Designing a minibinder against a carboxymuconolactone decarboxylase family protein

The target is a bacterial protein of the carboxymuconolactone decarboxylase family, and the chain shown may be just one domain of it. Its site is a largely helical surface, with nonpolar side chains at the center and polar and charged ones around the rim.

Target sequence: MIPLLSQDEAQRRFAEFRIGEAVNNPNLASAMSKLNVVRALLQNPVATAAQSHMAGALMASKTLNPRLRELVILRTGWRTKSEYEFCQHVGIARQLQMSNEEILGVRDPANCKAFTEVDKAVIAMADELNDDAEVSVRTWSVLERFFSAAELVELILVSGFWRMMAGFLKTARIPLDPIDPTVSGWPEGKAP

The binder has 64 residues in three helices, and it starts as: MSEKKKEVERLLEEVEELVKDSDDPSLIQKAFYLISYIVNFGSYDEDSIKDLKEIIKMLREEQE

A model of the two together, with the target as the first chain:
Amino acid sequence: MIPLLSQDEAQRRFAEFRIGEAVNNPNLASAMSKLNVVRALLQNPVATAAQSHMAGALMASKTLNPRLRELVILRTGWRTKSEYEFCQHVGIARQLQMSNEEILGVRDPANCKAFTEVDKAVIAMADELNDDAEVSVRTWSVLERFFSAAELVELILVSGFWRMMAGFLKTARIPLDPIDPTVSGWPEGKAP
Amino acid sequence: MSEKKKEVERLLEEVEELVKDSDDPSLIQKAFYLISYIVNFGSYDEDSIKDLKEIIKMLREEQE
């Protein structure tokens, strides 16, 4: 387990190491320091600065459809059994106006009527990268039909990035942040 | 060009003021990454105005 910094110490390190360098703002640093994952990551502020820039680039990207990004992340969180990652991204998916059927469908995608061929291929890619570190020829042939090279680069990087985050969250035993229990979406229906 | 940049800068300041009172981890992260992207890549354009207005709406609704 990795101990959490106090919020005050996380805020100090956020500012000292210019996490999100161009946006060194006390209000943002204070708000981000409420997050347990941030309080753990900032044990290593240099690594956190790099992680934050990658996360920002992927999360704010206008290249890949953000709904597809969230399908990859939700599926990765489910398959790796990272409750923290899954619950966090249920919240983000709801902000994107994704339906409960879509969000919870990542638990059993073969039986989700809301998923298109593209959705199923993106989910299959996430599973294959998680399981084998390589996308099968069959899955790739579908992805190639629907996505540009730029989008394919992003899909692969999103999958790997959130697989890495799932491993960190679980290994470091990061506790859930306080969230509204009605939006948890985790398998037992229990509030975190 | 200058008008879009001024508008983006006004919206950035508003998000920064609103985010300090947010307790929604997903919304805090969305705000942080959006602001970081805009400033780091110099994205002072209409898409950024749209995105900033959307997150301001979400932050205000949270705080109602």

All structures and binding changes here come from computation, and none has been measured in the lab.

In the starting model, the binder's second helix makes much of the contact, resting on the target's Phe14, Ile19, Leu28, Met32, Leu35 and Met59. The first helix meets the target's Asn25 and Asn27, the loop after it meets Lys34, and the third helix reaches Gln95. Each step makes a mutation in the best design so far, called the parent, and is judged against that parent.

The first step is E54T, and this binder should hold the target about as avidly as the parent. Glu54, in the binder's third helix, only grazes the target's Gln95, and the shorter threonine makes no lasting contact. There seems to be little here to lose. The starting design remains the parent.

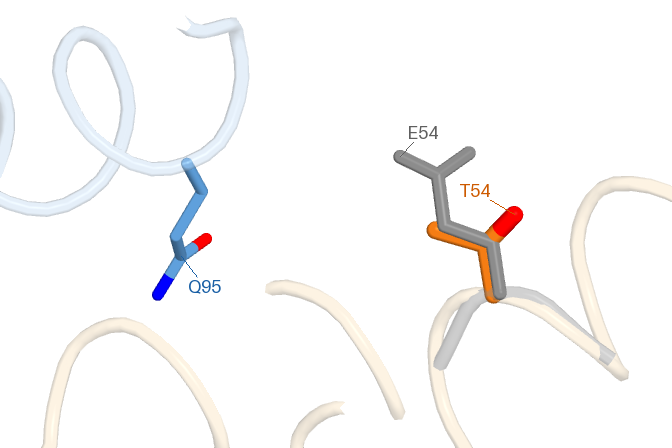
E54T is shown beside the target's Gln95, with the old side chain in gray, the new one in orange and target residues in blue. Only one of the repeated predictions is pictured each time, with dashes for its possible hydrogen bonds; the text follows the consensus of the predictions, so the two can differ.

The next mutation, E17Q, leaves the predicted association essentially unaltered. Glutamate and glutamine at this first-helix position both just brush the target's Asn27. The swap removes a charge while keeping the shape, which suggests that the charge contributes little. The parent keeps Glu17.

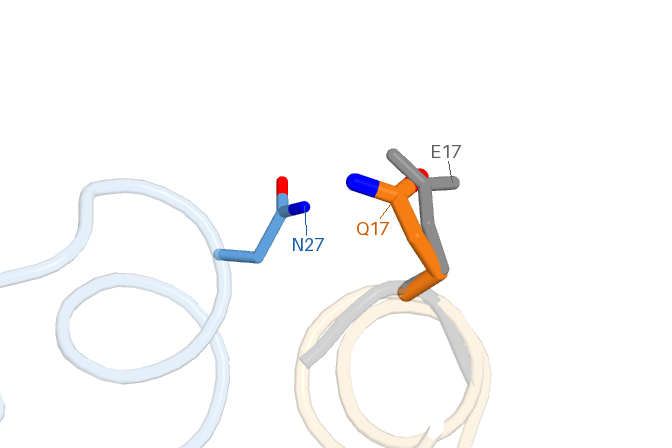
E17Q is shown with the target's Asn27.

Given F32L, the binder will likely bind the target worse. Phe32, in the binder's second helix, nestles against the target's Phe14, Ile19, Gly20 and Met32, whereas leucine reaches only Met32. Leucine is also hydrophobic, so the trouble is probably size and shape: it cannot span the patch that the broad ring covers. A new hydrogen bond from the binder's Glu17 to the target's Asn27 does not make up the difference, and Phe32 stays.

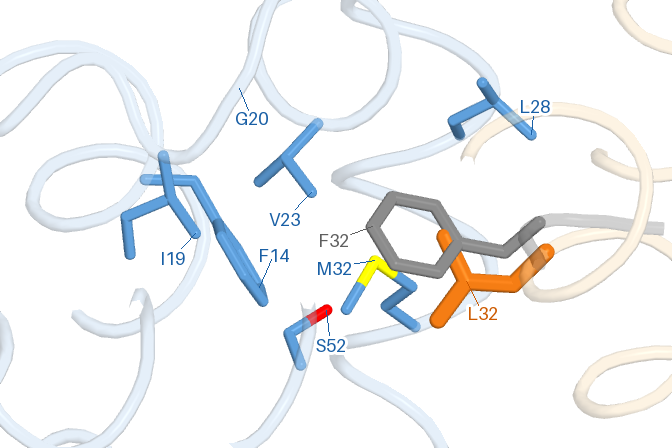
F32L is shown among target residues including Phe14, Ile19, Gly20 and Met32.

The binder with K30R is expected to bind more avidly than the parent. Lys30, also in the second helix, scarcely reaches the target's Gln95. Arginine lies against Ile92 and Gln95 and hydrogen bonds to the latter. Nearby, the binder's Asp24 gains a hydrogen bond to Gln95, Leu27 settles against that same residue, and Ser26 meets Ile92. Both side chains are positive, so the gain plausibly comes from arginine's longer reach and its flat, hydrogen-bonding tip. This design becomes the parent.

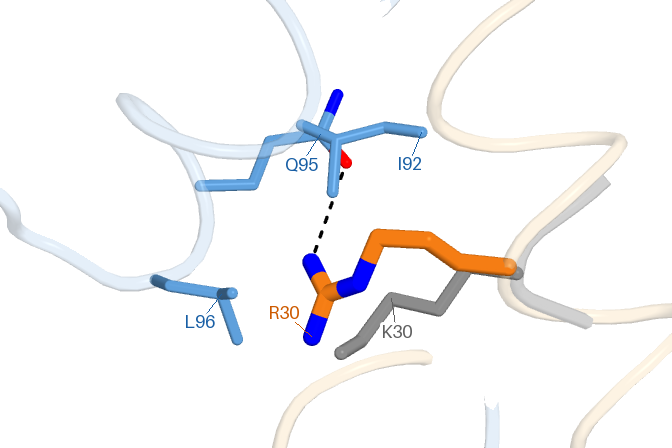
K30R is shown with the target's Ile92, Gln95 and Leu96.

Relative to this new parent, Y37F does not appreciably alter the modelled association. Tyr37, further along the binder's second helix, touches the target's Ala60, Ser61 and Lys62. Phenylalanine keeps Ala60 and trades the other contacts for Gly56 and Ala57. The ring apparently finds a comparable resting place without its hydroxyl. The parent retains tyrosine.

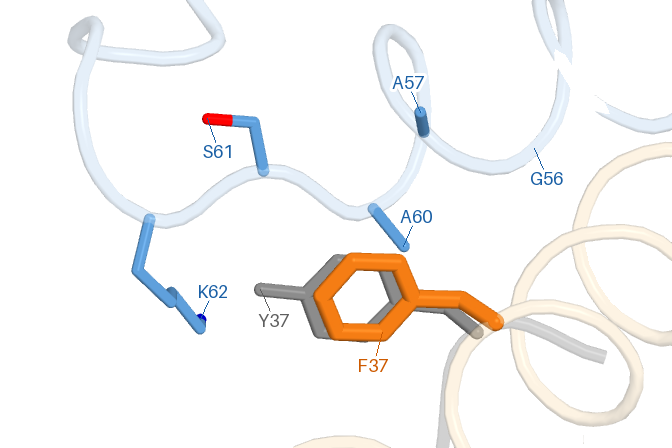
Y37F is shown with the target's Gly56, Ala57, Ala60, Ser61 and Lys62.

With L34V, the binder will likely bind no differently. Either side chain at this second-helix position has only glancing contact with the target's Ala60, so trimming it probably uncovers little. Elsewhere, the binder's Asp24 loses its hydrogen bond to the target's Gln95, while the binder's Gln29 gains one to Gln88. Contacts can shift like this without changing the outcome. Leu34 is kept.

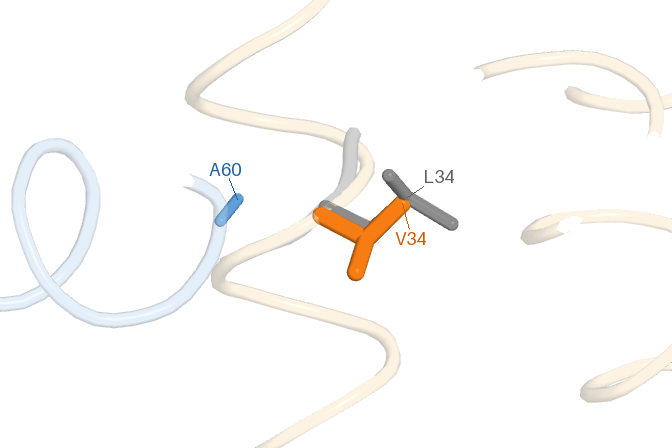
L34V is shown next to the target's Ala60.

The binder carrying I28E should bind less avidly than the parent. Ile28, early in the binder's second helix, fits against the target's Ala31, Met32 and Leu35, and glutamate holds on to Ala31 alone. A carboxylate gives up favorable contact with water when it enters such a nonpolar patch, which likely adds to the cost of the lost packing. The first helix is affected too, with the binder's Val19 losing the target's Ala31 and Glu16 changing its contacts. The mutation is dropped.

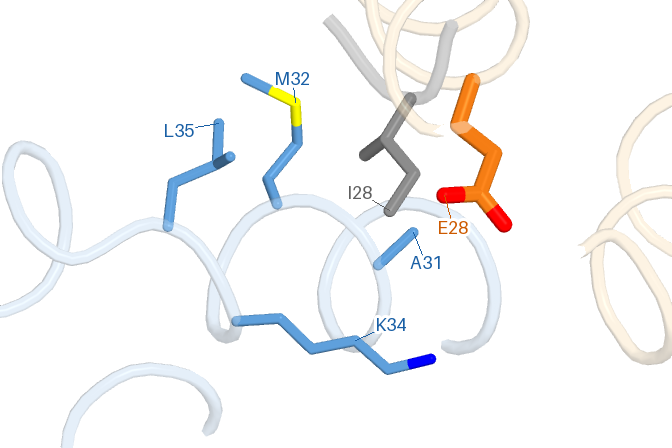
I28E is shown with the target's Ala31, Met32, Lys34 and Leu35.

Compared with the parent, K20L leaves the predicted association about where it was. Lys20, in the binder's first helix, leans on the target's Asn27 and uses its own backbone to hydrogen bond with the target's Lys34. Leucine does the same. A backbone bond needs no particular side chain, which may explain the tolerance. The parent is unchanged.

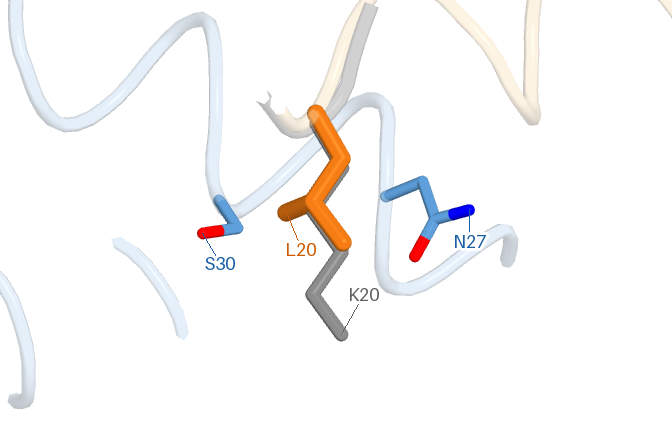
K20L is shown with the target's Asn27 and Ser30.

If the binder is given R30H, it will likely bind about as well as the parent. Histidine gives up arginine's contact with the target's Ile92 but still touches Gln95 and hydrogen bonds to it. Around it, the binder's Ser26 and Gln29 form new hydrogen bonds to the target's Gln95 and Gln88, respectively, while some other bonds lapse. What arginine and histidine share, and the original lysine lacked, is firm contact with Gln95, so that is plausibly the useful feature. Arg30 remains.

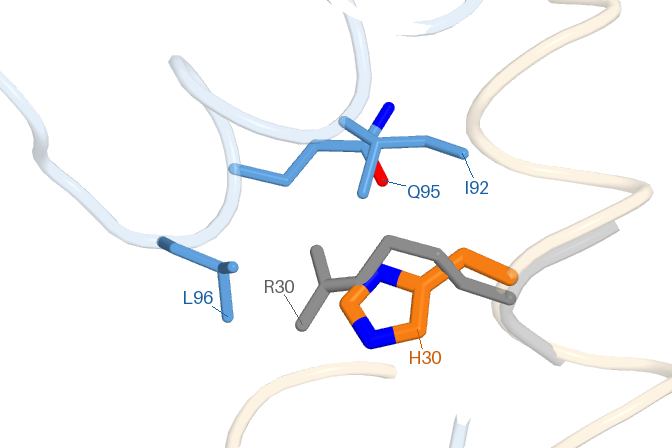
R30H is shown with the target's Ile92, Gln95 and Leu96.

The binder with Y33K is predicted to bind less avidly than the parent. Tyr33, midway along the binder's second helix, covers the target's Ser52, Ala55, Gly56 and Met59. Lysine reaches all of these except Ser52, and the binder's Ser26 and Arg30 also lose touch with the target's Ile92. Touching similar residues need not mean fitting equally well: a thin, flexible, charged chain probably covers this mostly nonpolar surface less well than a ring does. Tyr33 is retained.

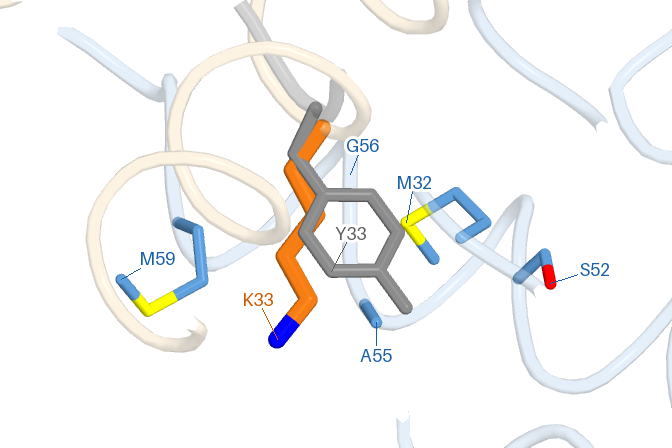
Y33K is shown with the target's Met32, Ser52, Ala55, Gly56 and Met59.

Relative to the parent, E54Y makes no clear difference to the computed association. Where the binder's Glu54 hardly meets the target, tyrosine hydrogen bonds to the backbone of Gln95 and to Gln97. Meanwhile the binder's Asp24 loses its bond to Gln95, and Tyr37 loses the target's Ser61 and Lys62. These changes may cancel, or the new bonds may be worth little. With threonine also neutral, position 54 looks permissive, and it stays glutamate.

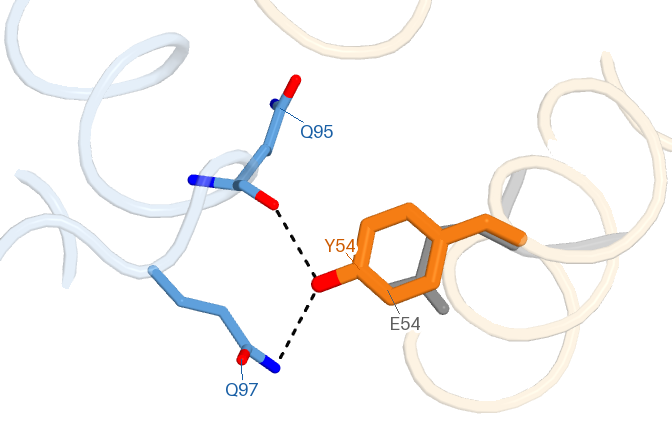
E54Y is shown with the target's Gln95 and Gln97.

Given E16Y, the binder will likely bind much as the parent does. Glu16, in the binder's first helix, hydrogen bonds to the target's Asn25 and lies against Asn25 and Leu28. Tyrosine loses that bond but preserves the packing, along with a bond from its own backbone to the target's Asn27. The bond to Asn25 thus appears dispensable. The mutation is not carried forward.

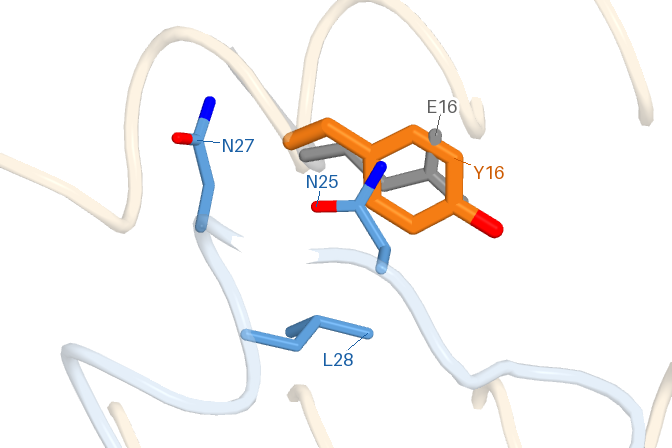
E16Y is shown with the target's Asn25, Asn27 and Leu28.

The binder with M58Q should bind more avidly than the parent. Met58, in the binder's third helix, simply rests against the target's Gln95, while glutamine hydrogen bonds to that residue's backbone. An amide of similar length plausibly suits this polar rim better than a greasy side chain. Tyr54 also bonded to this backbone without any predicted gain, so the bond alone may not be the whole explanation. The design with Arg30 and Gln58 becomes the parent.

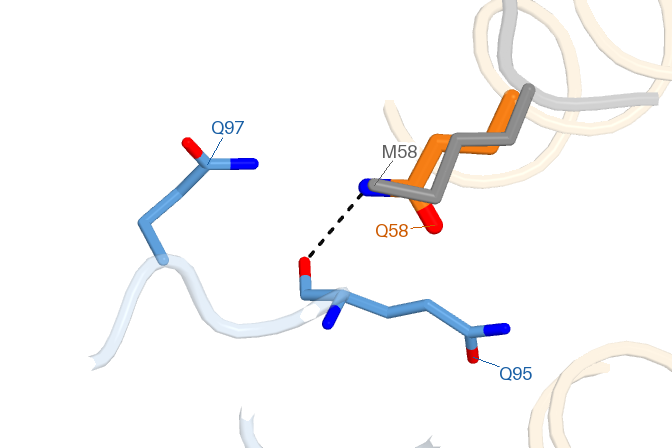
M58Q is shown with the target's Gln95 and Gln97.

Against this parent, S36Y leaves the modelled association about the same. Ser36, in the binder's second helix, only skims the target's Gly20. Tyrosine presses against Gly20, Ser52 and His53, and hydrogen bonds to both the side chain and backbone of His53. However, the binder's Phe32 loses the target's Ile19, and the binder's Val19 loses Leu28. The added bulk may be gaining new contacts at the expense of existing ones. Ser36 stays.

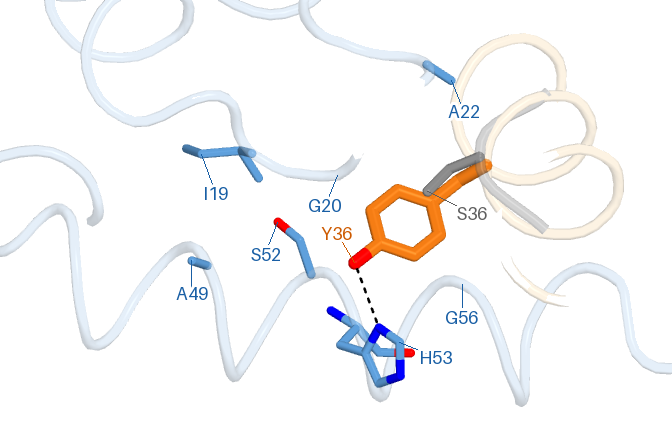
S36Y is shown among target residues including Gly20, Ser52 and His53.

With E16N, the binder will likely bind no differently. The shorter asparagine gives up glutamate's hydrogen bond to the target's Asn25 but bonds to the backbone of Asn27 and Leu28. The binder's Lys20 also loses its backbone bond to the target's Lys34. Acidic, aromatic and amide side chains all fare alike at position 16, and all keep their own backbone bond to Asn27, so placement may matter more here than identity. The parent keeps Glu16.

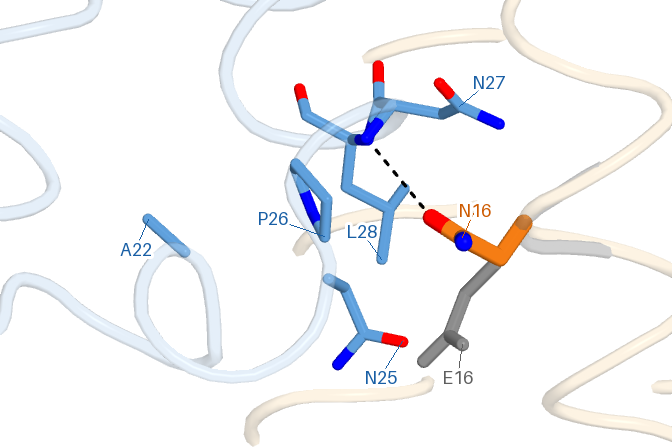
E16N is shown among target residues including Asn25, Asn27 and Leu28.

Y37F is tried again, now alongside Gln58, and this binder should bind about as avidly as the parent. The binder's Tyr37 here touches the target's Ala57, Ala60 and Lys62, and phenylalanine keeps the alanines while letting go of Lys62. As before, the hydroxyl seems to add little. Tyr37 remains.

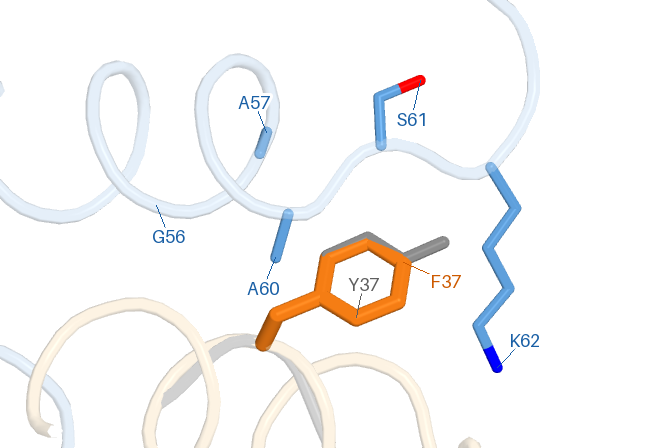
Y37F is shown with the target's Gly56, Ala57, Ala60, Ser61 and Lys62.

The best design overall is the starting binder with K30R and M58Q. It is predicted to bind far better than the start, and its interface is modelled with confidence. Its sequence is: MSEKKKEVERLLEEVEELVKDSDDPSLIQRAFYLISYIVNFGSYDEDSIKDLKEIIKQLREEQE

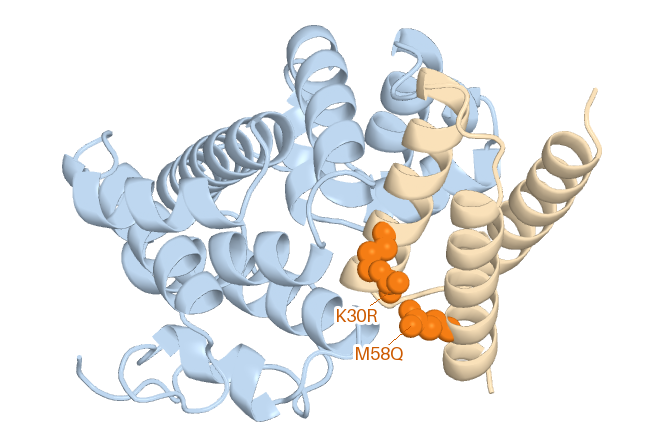
The final complex is shown with the target in pale blue, the binder in pale orange, and the side chains changed by K30R and M58Q as orange spheres.

The predictions favor a binder whose second helix covers the target's nonpolar center closely. That calls for a hydrophobic side chain such as isoleucine at binder position 28, against the target's Ala31, Met32 and Leu35; a large ring at 32, against Phe14, Ile19 and Met32; and a ring at 33, over Ala55, Gly56 and Met59. Shrinking the ring at 32, or bringing a charge to 28 or 33, is predicted to weaken binding and is best avoided.

At the rim, the predictions favor polar partners for the target's Gln95: arginine or histidine at binder position 30, and glutamine at 58 to meet its backbone. Either tyrosine or phenylalanine serves at 37, and positions 16, 17, 20, 34, 36 and 54 tolerate the substitutions tried. The final model also has salt bridges from the binder's Asp23 and Asp45 to the target's Lys34 and Lys62, respectively, though neither aspartate is tested by mutation. Extra contacts at 36 and 54 bring no predicted benefit, so a new contact is best weighed against whatever is lost around it.